# Nanobody variants against a YolD-like protein

The target is a YolD-like family protein from Bacillaceae.

Target sequence: MDDRGSKKWSAMMLPEHIKMLKEVQREYYLEEKPALDEQQLEEINFKLTLAQKDHLLVDVKYYISGEFKHIKGHVDTIDYTNRYIRIDNNKLEPTNIIEVLITSGT

Starting nanobody, with residues numbered sequentially along the chain: QVQLVESGGGLVQAGGSLRLSCAASGFTISDYMAWWYRQAPGKEREWVAAIRALGGTTWYADSVKGRFTISRDNAKNTVYLQMNSLKPEDTAVYYCNVDKDGYYDPEDEYWGQGTQVTVSA

Co-folded model of the target and the binder:
Amino acid sequence: MDDRGSKKWSAMMLPEHIKMLKEVQREYYLEEKPALDEQQLEEINFKLTLAQKDHLLVDVKYYISGEFKHIKGHVDTIDYTNRYIRIDNNKLEPTNIIEVLITSGT
Amino acid sequence: QVQLVESGGGLVQAGGSLRLSCAASGFTISDYMAWWYRQAPGKEREWVAAIRALGGTTWYADSVKGRFTISRDNAKNTVYLQMNSLKPEDTAVYYCNVDKDGYYDPEDEYWGQGTQVTVSA
Repeated sequence: MDDRGSKKWSAMMLPEHIKMLKEVQREYYLEEKPALDEQQLEEINFKLTLAQKDHLLVDVKYYISGEFKHIKGHVDTIDYTNRYIRIDNNKLEPTNIIEVLITSGT
Repeated sequence: QVQLVESGGGLVQAGGSLRLSCAASGFTISDYMAWWYRQAPGKEREWVAAIRALGGTTWYADSVKGRFTISRDNAKNTVYLQMNSLKPEDTAVYYCNVDKDGYYDPEDEYWGQGTQVTVSA
């Protein structure tokens, strides 16, 4: 549903109808989680390792709750046993990482 | 006791080739991922190439892709860097580095002393 031209009728809706419409709108814009092959996963792991080793800045694209998000920072911890990767103050689930770009030249 | 020793550096004209070797002693390199780094005068040390412990997968910095090839011979406990189509910008001290493949542990990481590569115009 595309309601770009009219706000007036929306202001008369019940709260539960507004919540329902927000959930439908979120589902409409949901993205499918990409299936990564072994080569893509190995590339992600390599870039995280290089960035950790060389203290490089990364831009990490990750998938969560049907959306792609980006986190920029330095790789502090790579812990596959406990299933997290820490980038500055953000803990990420490794299986949600889609792409890593090293953005620091040093 | 434990050491990495680079060799094969030298002076070469632009367009030329060199092959660097990195021989490990005091430990077996087959458990280690191997890396080449370089440092030009007045610049920070930068990563050049990497290879998995058992070979197979290699990675290269954009500046050297298509010109440099990292390889290893685990039976000889040695890592190589074949450098072709050399440019003056490749002038640097080249360092061999190894760490455990699969996780980074600075207490199980070793560096060579470096070998000078100079590329004249």

All structures and binding outcomes here are computational predictions, and none has been measured.

## Lys100Leu

Would Lys100Leu outcompete its parent, the starting nanobody, for the target?

Prediction: Plausibly not; they look evenly matched. Neither side chain makes a lasting contact with the target from this CDR3 position, which probably explains why trading a charge for a hydrocarbon matters little. The parent stays.

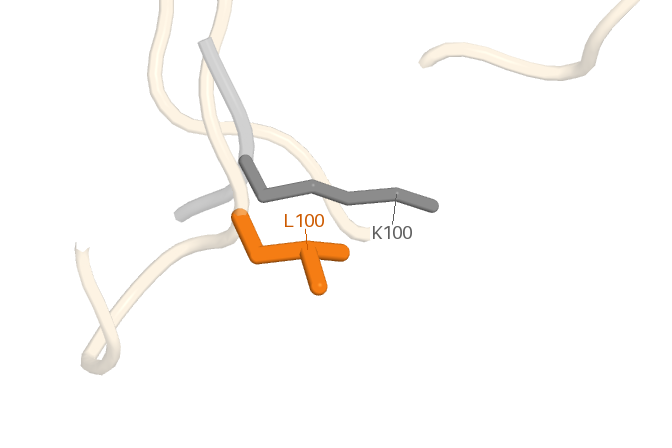
Lys100Leu, with no target residue near enough to draw; close-ups show the old side chain in gray, the new in orange and target residues in blue. Throughout, dashed lines are the polar contacts of just the one model drawn; the text follows the consensus of the predictions, so the two can differ.

## Trp59Met

True or false: Trp59Met would cost the binder some affinity.

Prediction: True, binding is lost. In CDR2, Trp59 rests against the target's Phe46 and hydrogen-bonds to its Glu43. Methionine still reaches Phe46 but has no ring NH to donate to the glutamate, so hydrophobic contact alone seems insufficient. Trp59 stays.

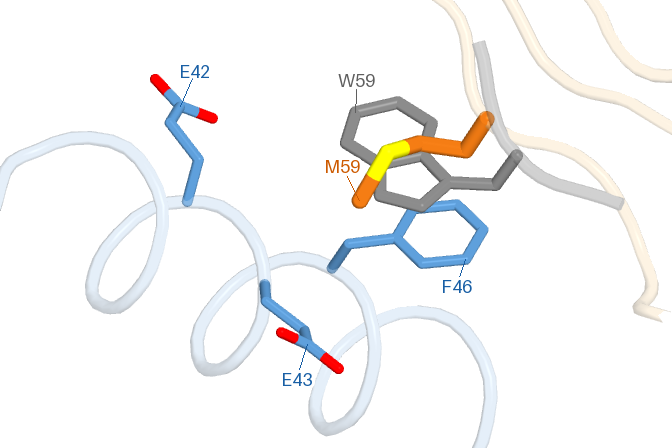
Trp59Met beside the target's Glu42, Glu43 and Phe46.

## Met33Val

True or false: Met33Val would outperform the parent in binding.

Prediction: False, it would underperform. Met33 extends from CDR1 to the target's Phe46, a contact the shorter valine does not keep. The binder settles differently, with its Arg52 pressing against the target's Glu42, but that apparently cannot compensate. Met33 is kept.

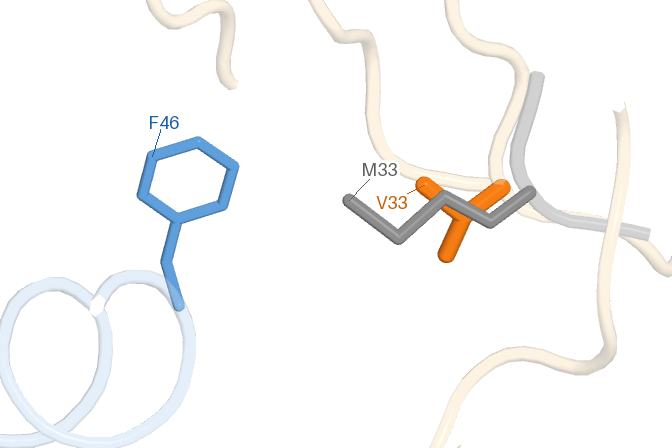
Met33Val with the target's Phe46.

## Tyr104Leu

Would Tyr104Leu bind better or worse than the parent?

Prediction: Neither; about the same. Tyr104 in CDR3 lies against the target's Lys53, whereas leucine lies against its Gln52. The binder's Trp59 also loses its hydrogen bond to target Glu43, suggesting that this bond is only part of what tryptophan offers. The parent is unchanged.

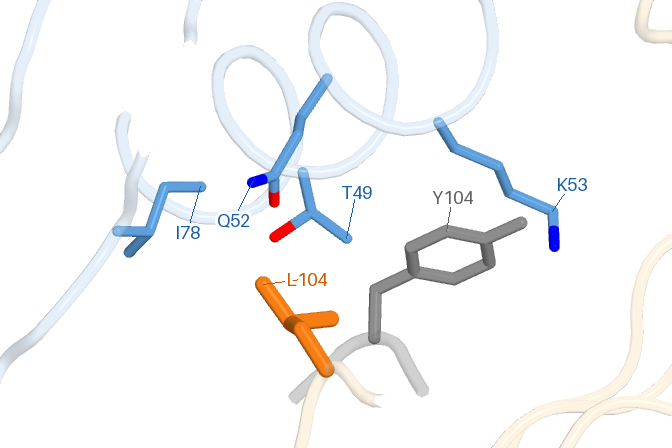
Tyr104Leu among the target's Thr49, Gln52, Lys53 and Ile78.

## Ala50Val

In which direction would Ala50Val shift affinity?

Prediction: Downward; affinity likely drops. Both residues touch the target's Phe46 from CDR2. With valine, the binder's Trp59 leans on target Glu43, but its Met33 loses Phe46. The extra bulk may crowd a neighbor away from the ring. Ala50 remains.

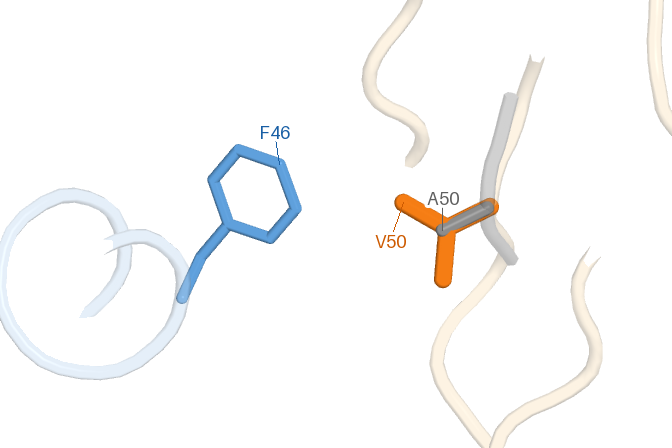
Ala50Val next to the target's Phe46.

## Arg52Asn

Which way would binding move with Arg52Asn?

Prediction: Upward. Arg52 in CDR2 forms a salt bridge with the target's Glu42, which asparagine only grazes. New contacts appear in CDR3, however: Asp101 hydrogen-bonds to target Asn45, despite approaching the similarly charged Glu42, and Tyr103 meets target Asp79. A shorter, neutral residue may let the binder seat in a way worth more than the salt bridge. This variant becomes the parent.

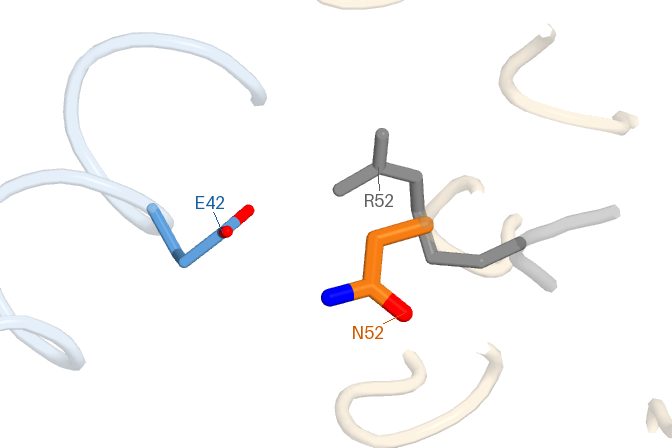
Arg52Asn with the target's Glu42.

## Gly102Val

Would Gly102Val outcompete the new parent?

Prediction: No, plausibly it would lose. The backbone of Gly102, in CDR3, hydrogen-bonds to the backbone of the target's loop residue Tyr80. Valine touches Tyr80 but gives up that bond, and the binder's Asp101 releases target Asn45. Binder Asn52 and Thr57 gain hydrogen bonds to target Glu42, yet the disturbance in CDR3 seems to outweigh them. Gly102 stays.

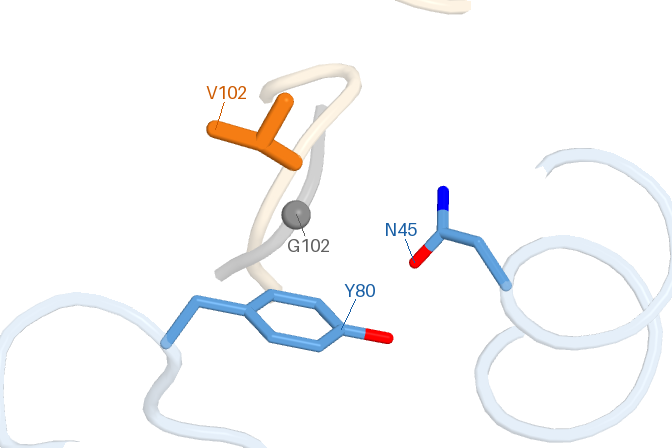
Gly102Val near the target's Asn45 and Tyr80.

## Ala50Met

True or false: Ala50Met would weaken binding.

Prediction: True, and by a large margin. Methionine keeps alanine's contact with the target's Phe46, and binder Met33 gains one with target Thr49. But the binder's Trp59 loses its contact with target Glu42 and its hydrogen bond to Glu43. As with valine, a larger residue here appears to displace its neighbors. The change is dropped.

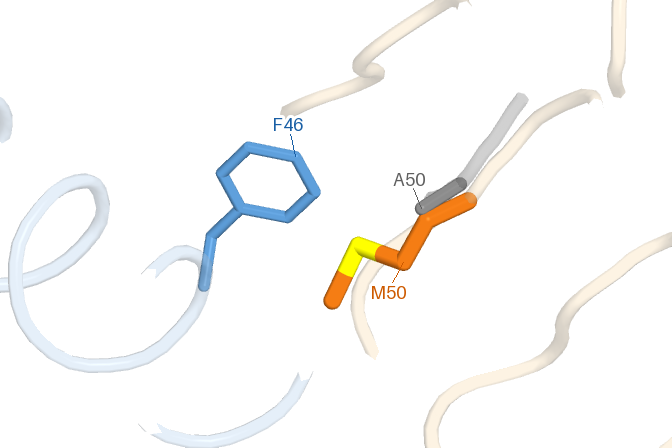
Ala50Met against the target's Phe46.

## Asn52Asp

True or false: Asn52Asp would outperform the parent.

Prediction: False, it would underperform badly. Aspartate is about the size of asparagine but puts a negative charge beside the target's Glu42, making repulsion the likely cause. The binder's Asp101 also loses its hydrogen bond to target Asn45, while its Thr57 gains one to Glu42. Asn52 is retained.

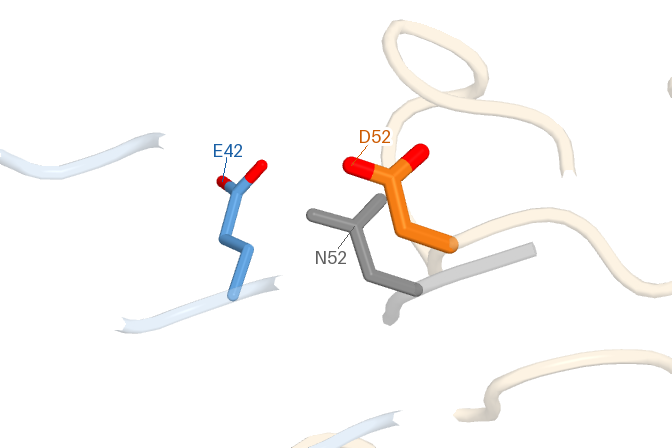
Asn52Asp beside the target's Glu42.

## Asp99Asn

Would Asp99Asn bind better or worse than the parent?

Prediction: Better. Asp99 in CDR3 forms a salt bridge with the target's Lys53, while asparagine only brushes Lys53 and Thr49. The contacts do not explain the gain. One possibility is that, with binder Glu109 already pairing with the lysine, another carboxylate does not repay the cost of shedding its water. The parent is now Arg52Asn + Asp99Asn.

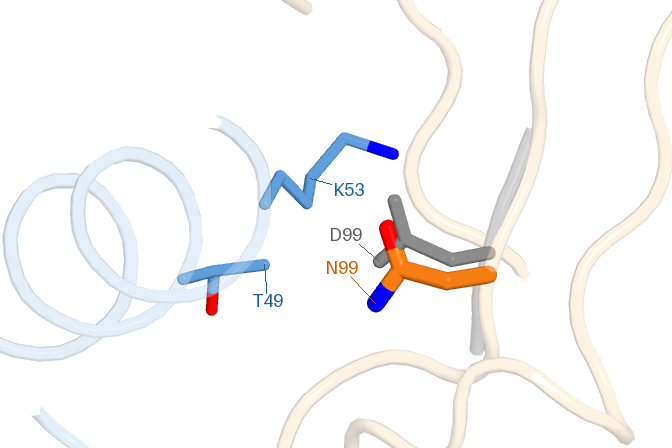
Asp99Asn with the target's Thr49 and Lys53.

## Asn99Thr

In which direction would Asn99Thr shift affinity?

Prediction: Downward; affinity likely falls. Threonine sits more firmly against the target's Lys53, and binder Thr57 gains a hydrogen bond to target Glu42. However, the binder's Gly102 loses its backbone bond to target Tyr80, and its Trp59 has less contact with target Glu43. Neutrality alone seems insufficient, perhaps because a branched residue reshapes the loop. Asn99 stays.

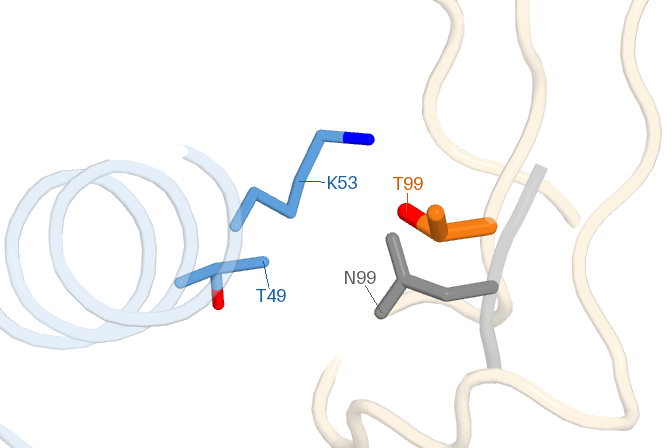
Asn99Thr near the target's Thr49 and Lys53.

## Tyr103Lys

Which way would binding move with Tyr103Lys?

Prediction: Nowhere; it stays flat. Both side chains reach from CDR3 to lie against Asp79, on a strand of the target. Lysine offers an opposite charge but forms no salt bridge, so it seems merely to replace one contact with another. Tyr103 remains.

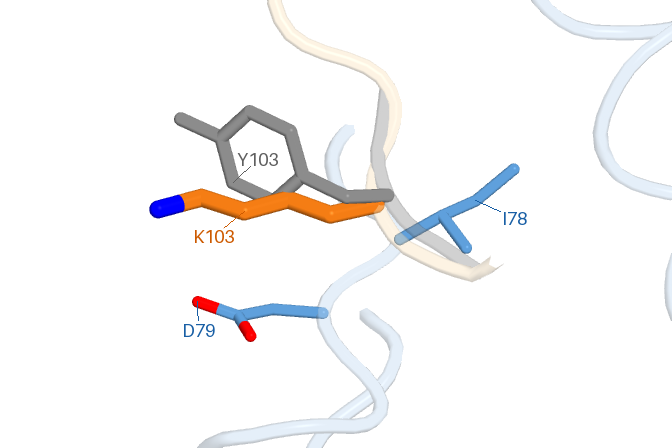
Tyr103Lys beside the target's Ile78 and Asp79.

## Gly102Glu

Would Gly102Glu outcompete the parent?

Prediction: No, it would probably lose. Glutamate only skims the target's Tyr80, and glycine's backbone bond to that residue disappears. As with valine, binder Asp101 lets go of target Asn45 while binder Thr57 bonds to target Glu42. The shared pattern suggests that both changes unsettle CDR3. The parent stands.

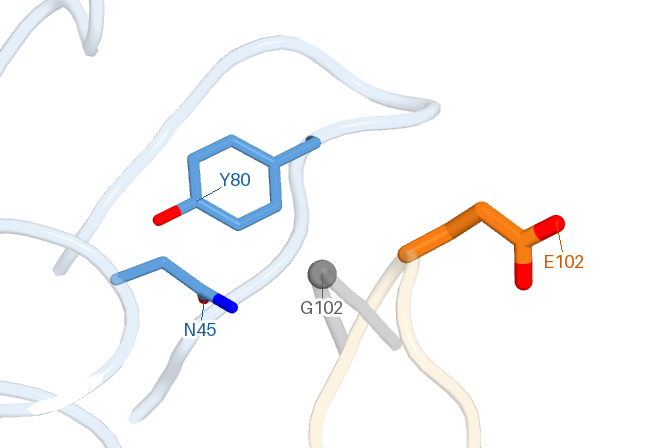
Gly102Glu near the target's Asn45 and Tyr80.

## Glu109Thr

True or false: Glu109Thr would cost the binder some affinity.

Prediction: True, binding weakens. Glu109 in CDR3 forms a salt bridge with the target's Lys53, and the short, neutral threonine makes no lasting contact in its place. With position 99 already neutral, this probably leaves the lysine without a charged partner. Glu109 is kept.

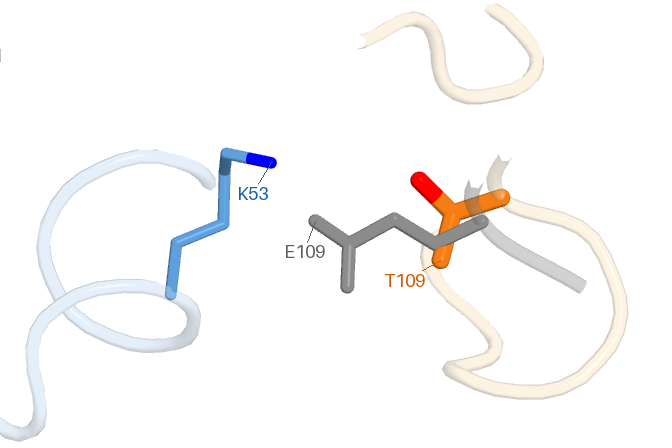
Glu109Thr with the target's Lys53.

## Trp59Ile

True or false: Trp59Ile would outperform the parent.

Prediction: False, it would fall far behind. In this parent, Trp59 spans the target's Glu42, Glu43 and Phe46 and hydrogen-bonds to Glu43. Isoleucine keeps only Phe46, and the binder's framework residue Trp47 loses that same ring. New contacts from binder Met33, Asn52 and Thr57 apparently cannot replace the broad indole, echoing the methionine result. Trp59 stays.

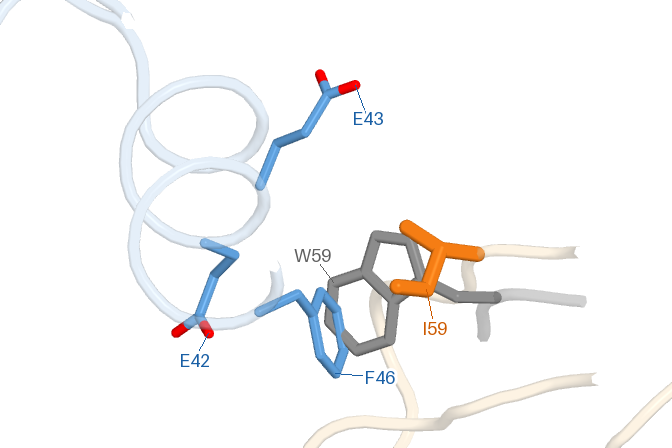
Trp59Ile facing the target's Glu42, Glu43 and Phe46.

## Tyr104Ser

Would Tyr104Ser bind better or worse than the parent?

Prediction: Neither; about the same. Tyr104 now touches the target's Gln52, Lys53 and Ile78, with a backbone hydrogen bond to Ile78. Serine keeps none of this, and binder Gly102 loses its backbone bond to target Tyr80. Meanwhile, binder Asn99 gains a hydrogen bond to Lys53 and binder Asp101 settles against Tyr80. CDR3 may have found an equivalent arrangement, so neither backbone bond looks indispensable. The parent is retained.

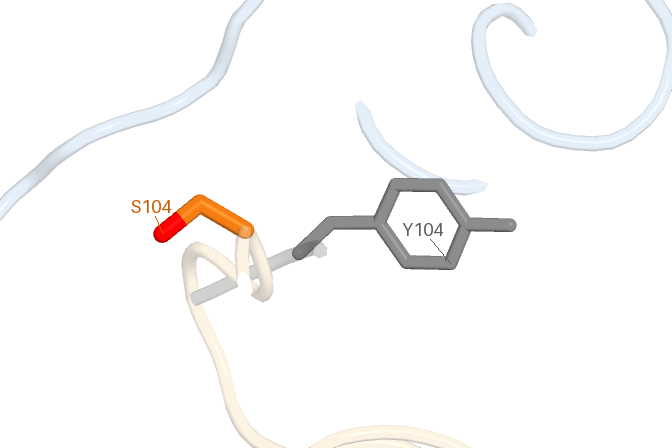
Tyr104Ser, with the old binder laid onto the new pose and no target residue near enough to draw.

## Met33Asn

In which direction would Met33Asn shift affinity?

Prediction: Downward; affinity likely drops sharply. The polar asparagine gives up methionine's contact with the target's Phe46 and only brushes its Asn45. Binder Asp101 and Gly102 also lose their hydrogen bonds to target Asn45 and Tyr80. Together with the valine result, this suggests that position 33 needs hydrophobic reach. Met33 remains.

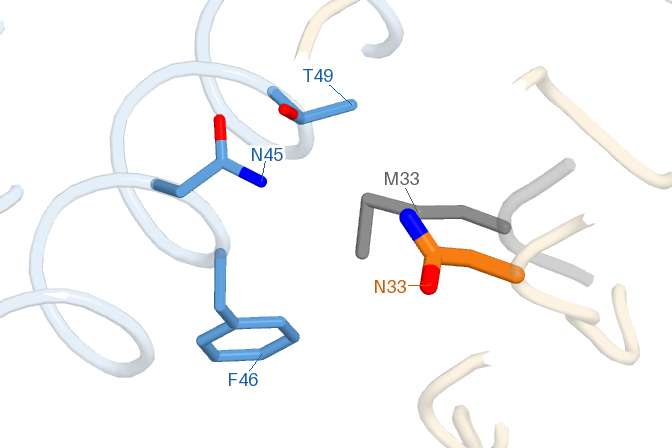
Met33Asn among the target's Asn45, Phe46 and Thr49.

## Gly102Lys

Which way would binding move with Gly102Lys?

Prediction: Nowhere; it holds level. Lysine preserves the backbone bond to the target's Tyr80 and adds side-chain contact with it. Unlike valine and glutamate, it leaves the other contacts intact, so the position seems to accept a side chain that does not disturb the loop. The parent stays.

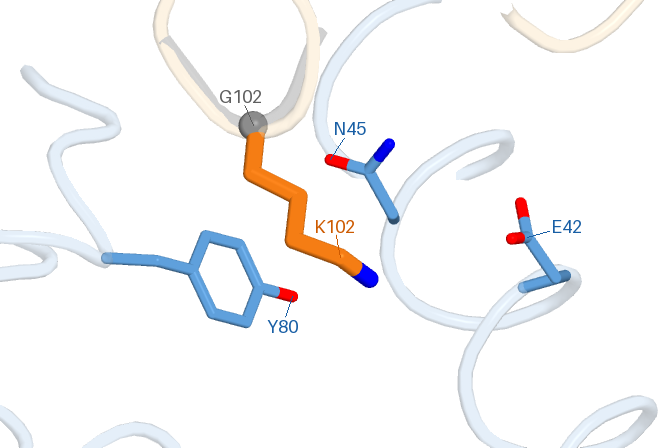
Gly102Lys with the target's Glu42, Asn45 and Tyr80.

## What this target wants from a binder

The best design is Arg52Asn + Asp99Asn, predicted to bind far better than the starting nanobody, with a confidently modelled interface.

Final sequence: QVQLVESGGGLVQAGGSLRLSCAASGFTISDYMAWWYRQAPGKEREWVAAINALGGTTWYADSVKGRFTISRDNAKNTVYLQMNSLKPEDTAVYYCNVNKDGYYDPEDEYWGQGTQVTVSA

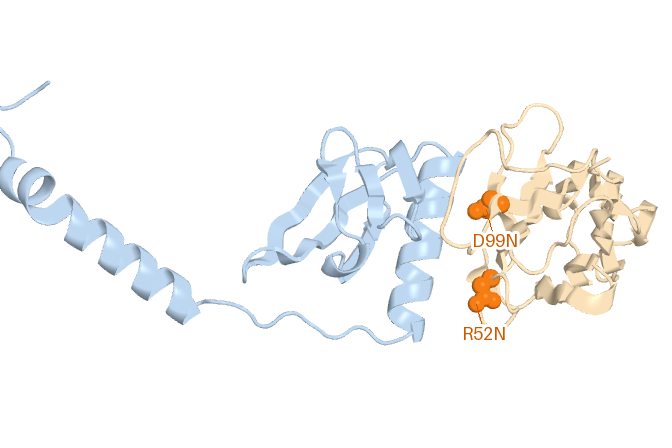
The whole final complex, with the target in pale blue, the binder in pale orange and side chains that differ from the start as orange spheres.

The predictions favor a close hydrophobic fit around the target's helical Phe46, supplied by the binder's Met33, Trp35, Trp47, Ala50 and Trp59. They favor a long nonpolar side chain at 33, a small one at 50, and tryptophan at 59, where it also reaches target Glu42 and Glu43. Framework Trp47 and CDR1 Trp35 cover target Leu50 as well, though neither was varied.

At the target's Lys53, the predictions favor keeping the salt bridge from binder Glu109, with asparagine at 99. Binder Asn97 hydrogen-bonds to the same lysine, and framework Tyr37 to target Asp54, both untested by substitution. Opposite target Glu42, neutral Asn52 is preferred and forms a hydrogen bond in the final model. Both improvements remove a salt bridge, so pairing every target charge is not what these predictions reward.

Binder positions 100, 103 and 104 tolerate the replacements tried, and 102 accepts glycine or lysine. The predictions argue against added bulk at 50, shorter residues at 33, aliphatic replacements at 59, a negative charge at 52, threonine at 99 or 109, and valine or glutamate at 102.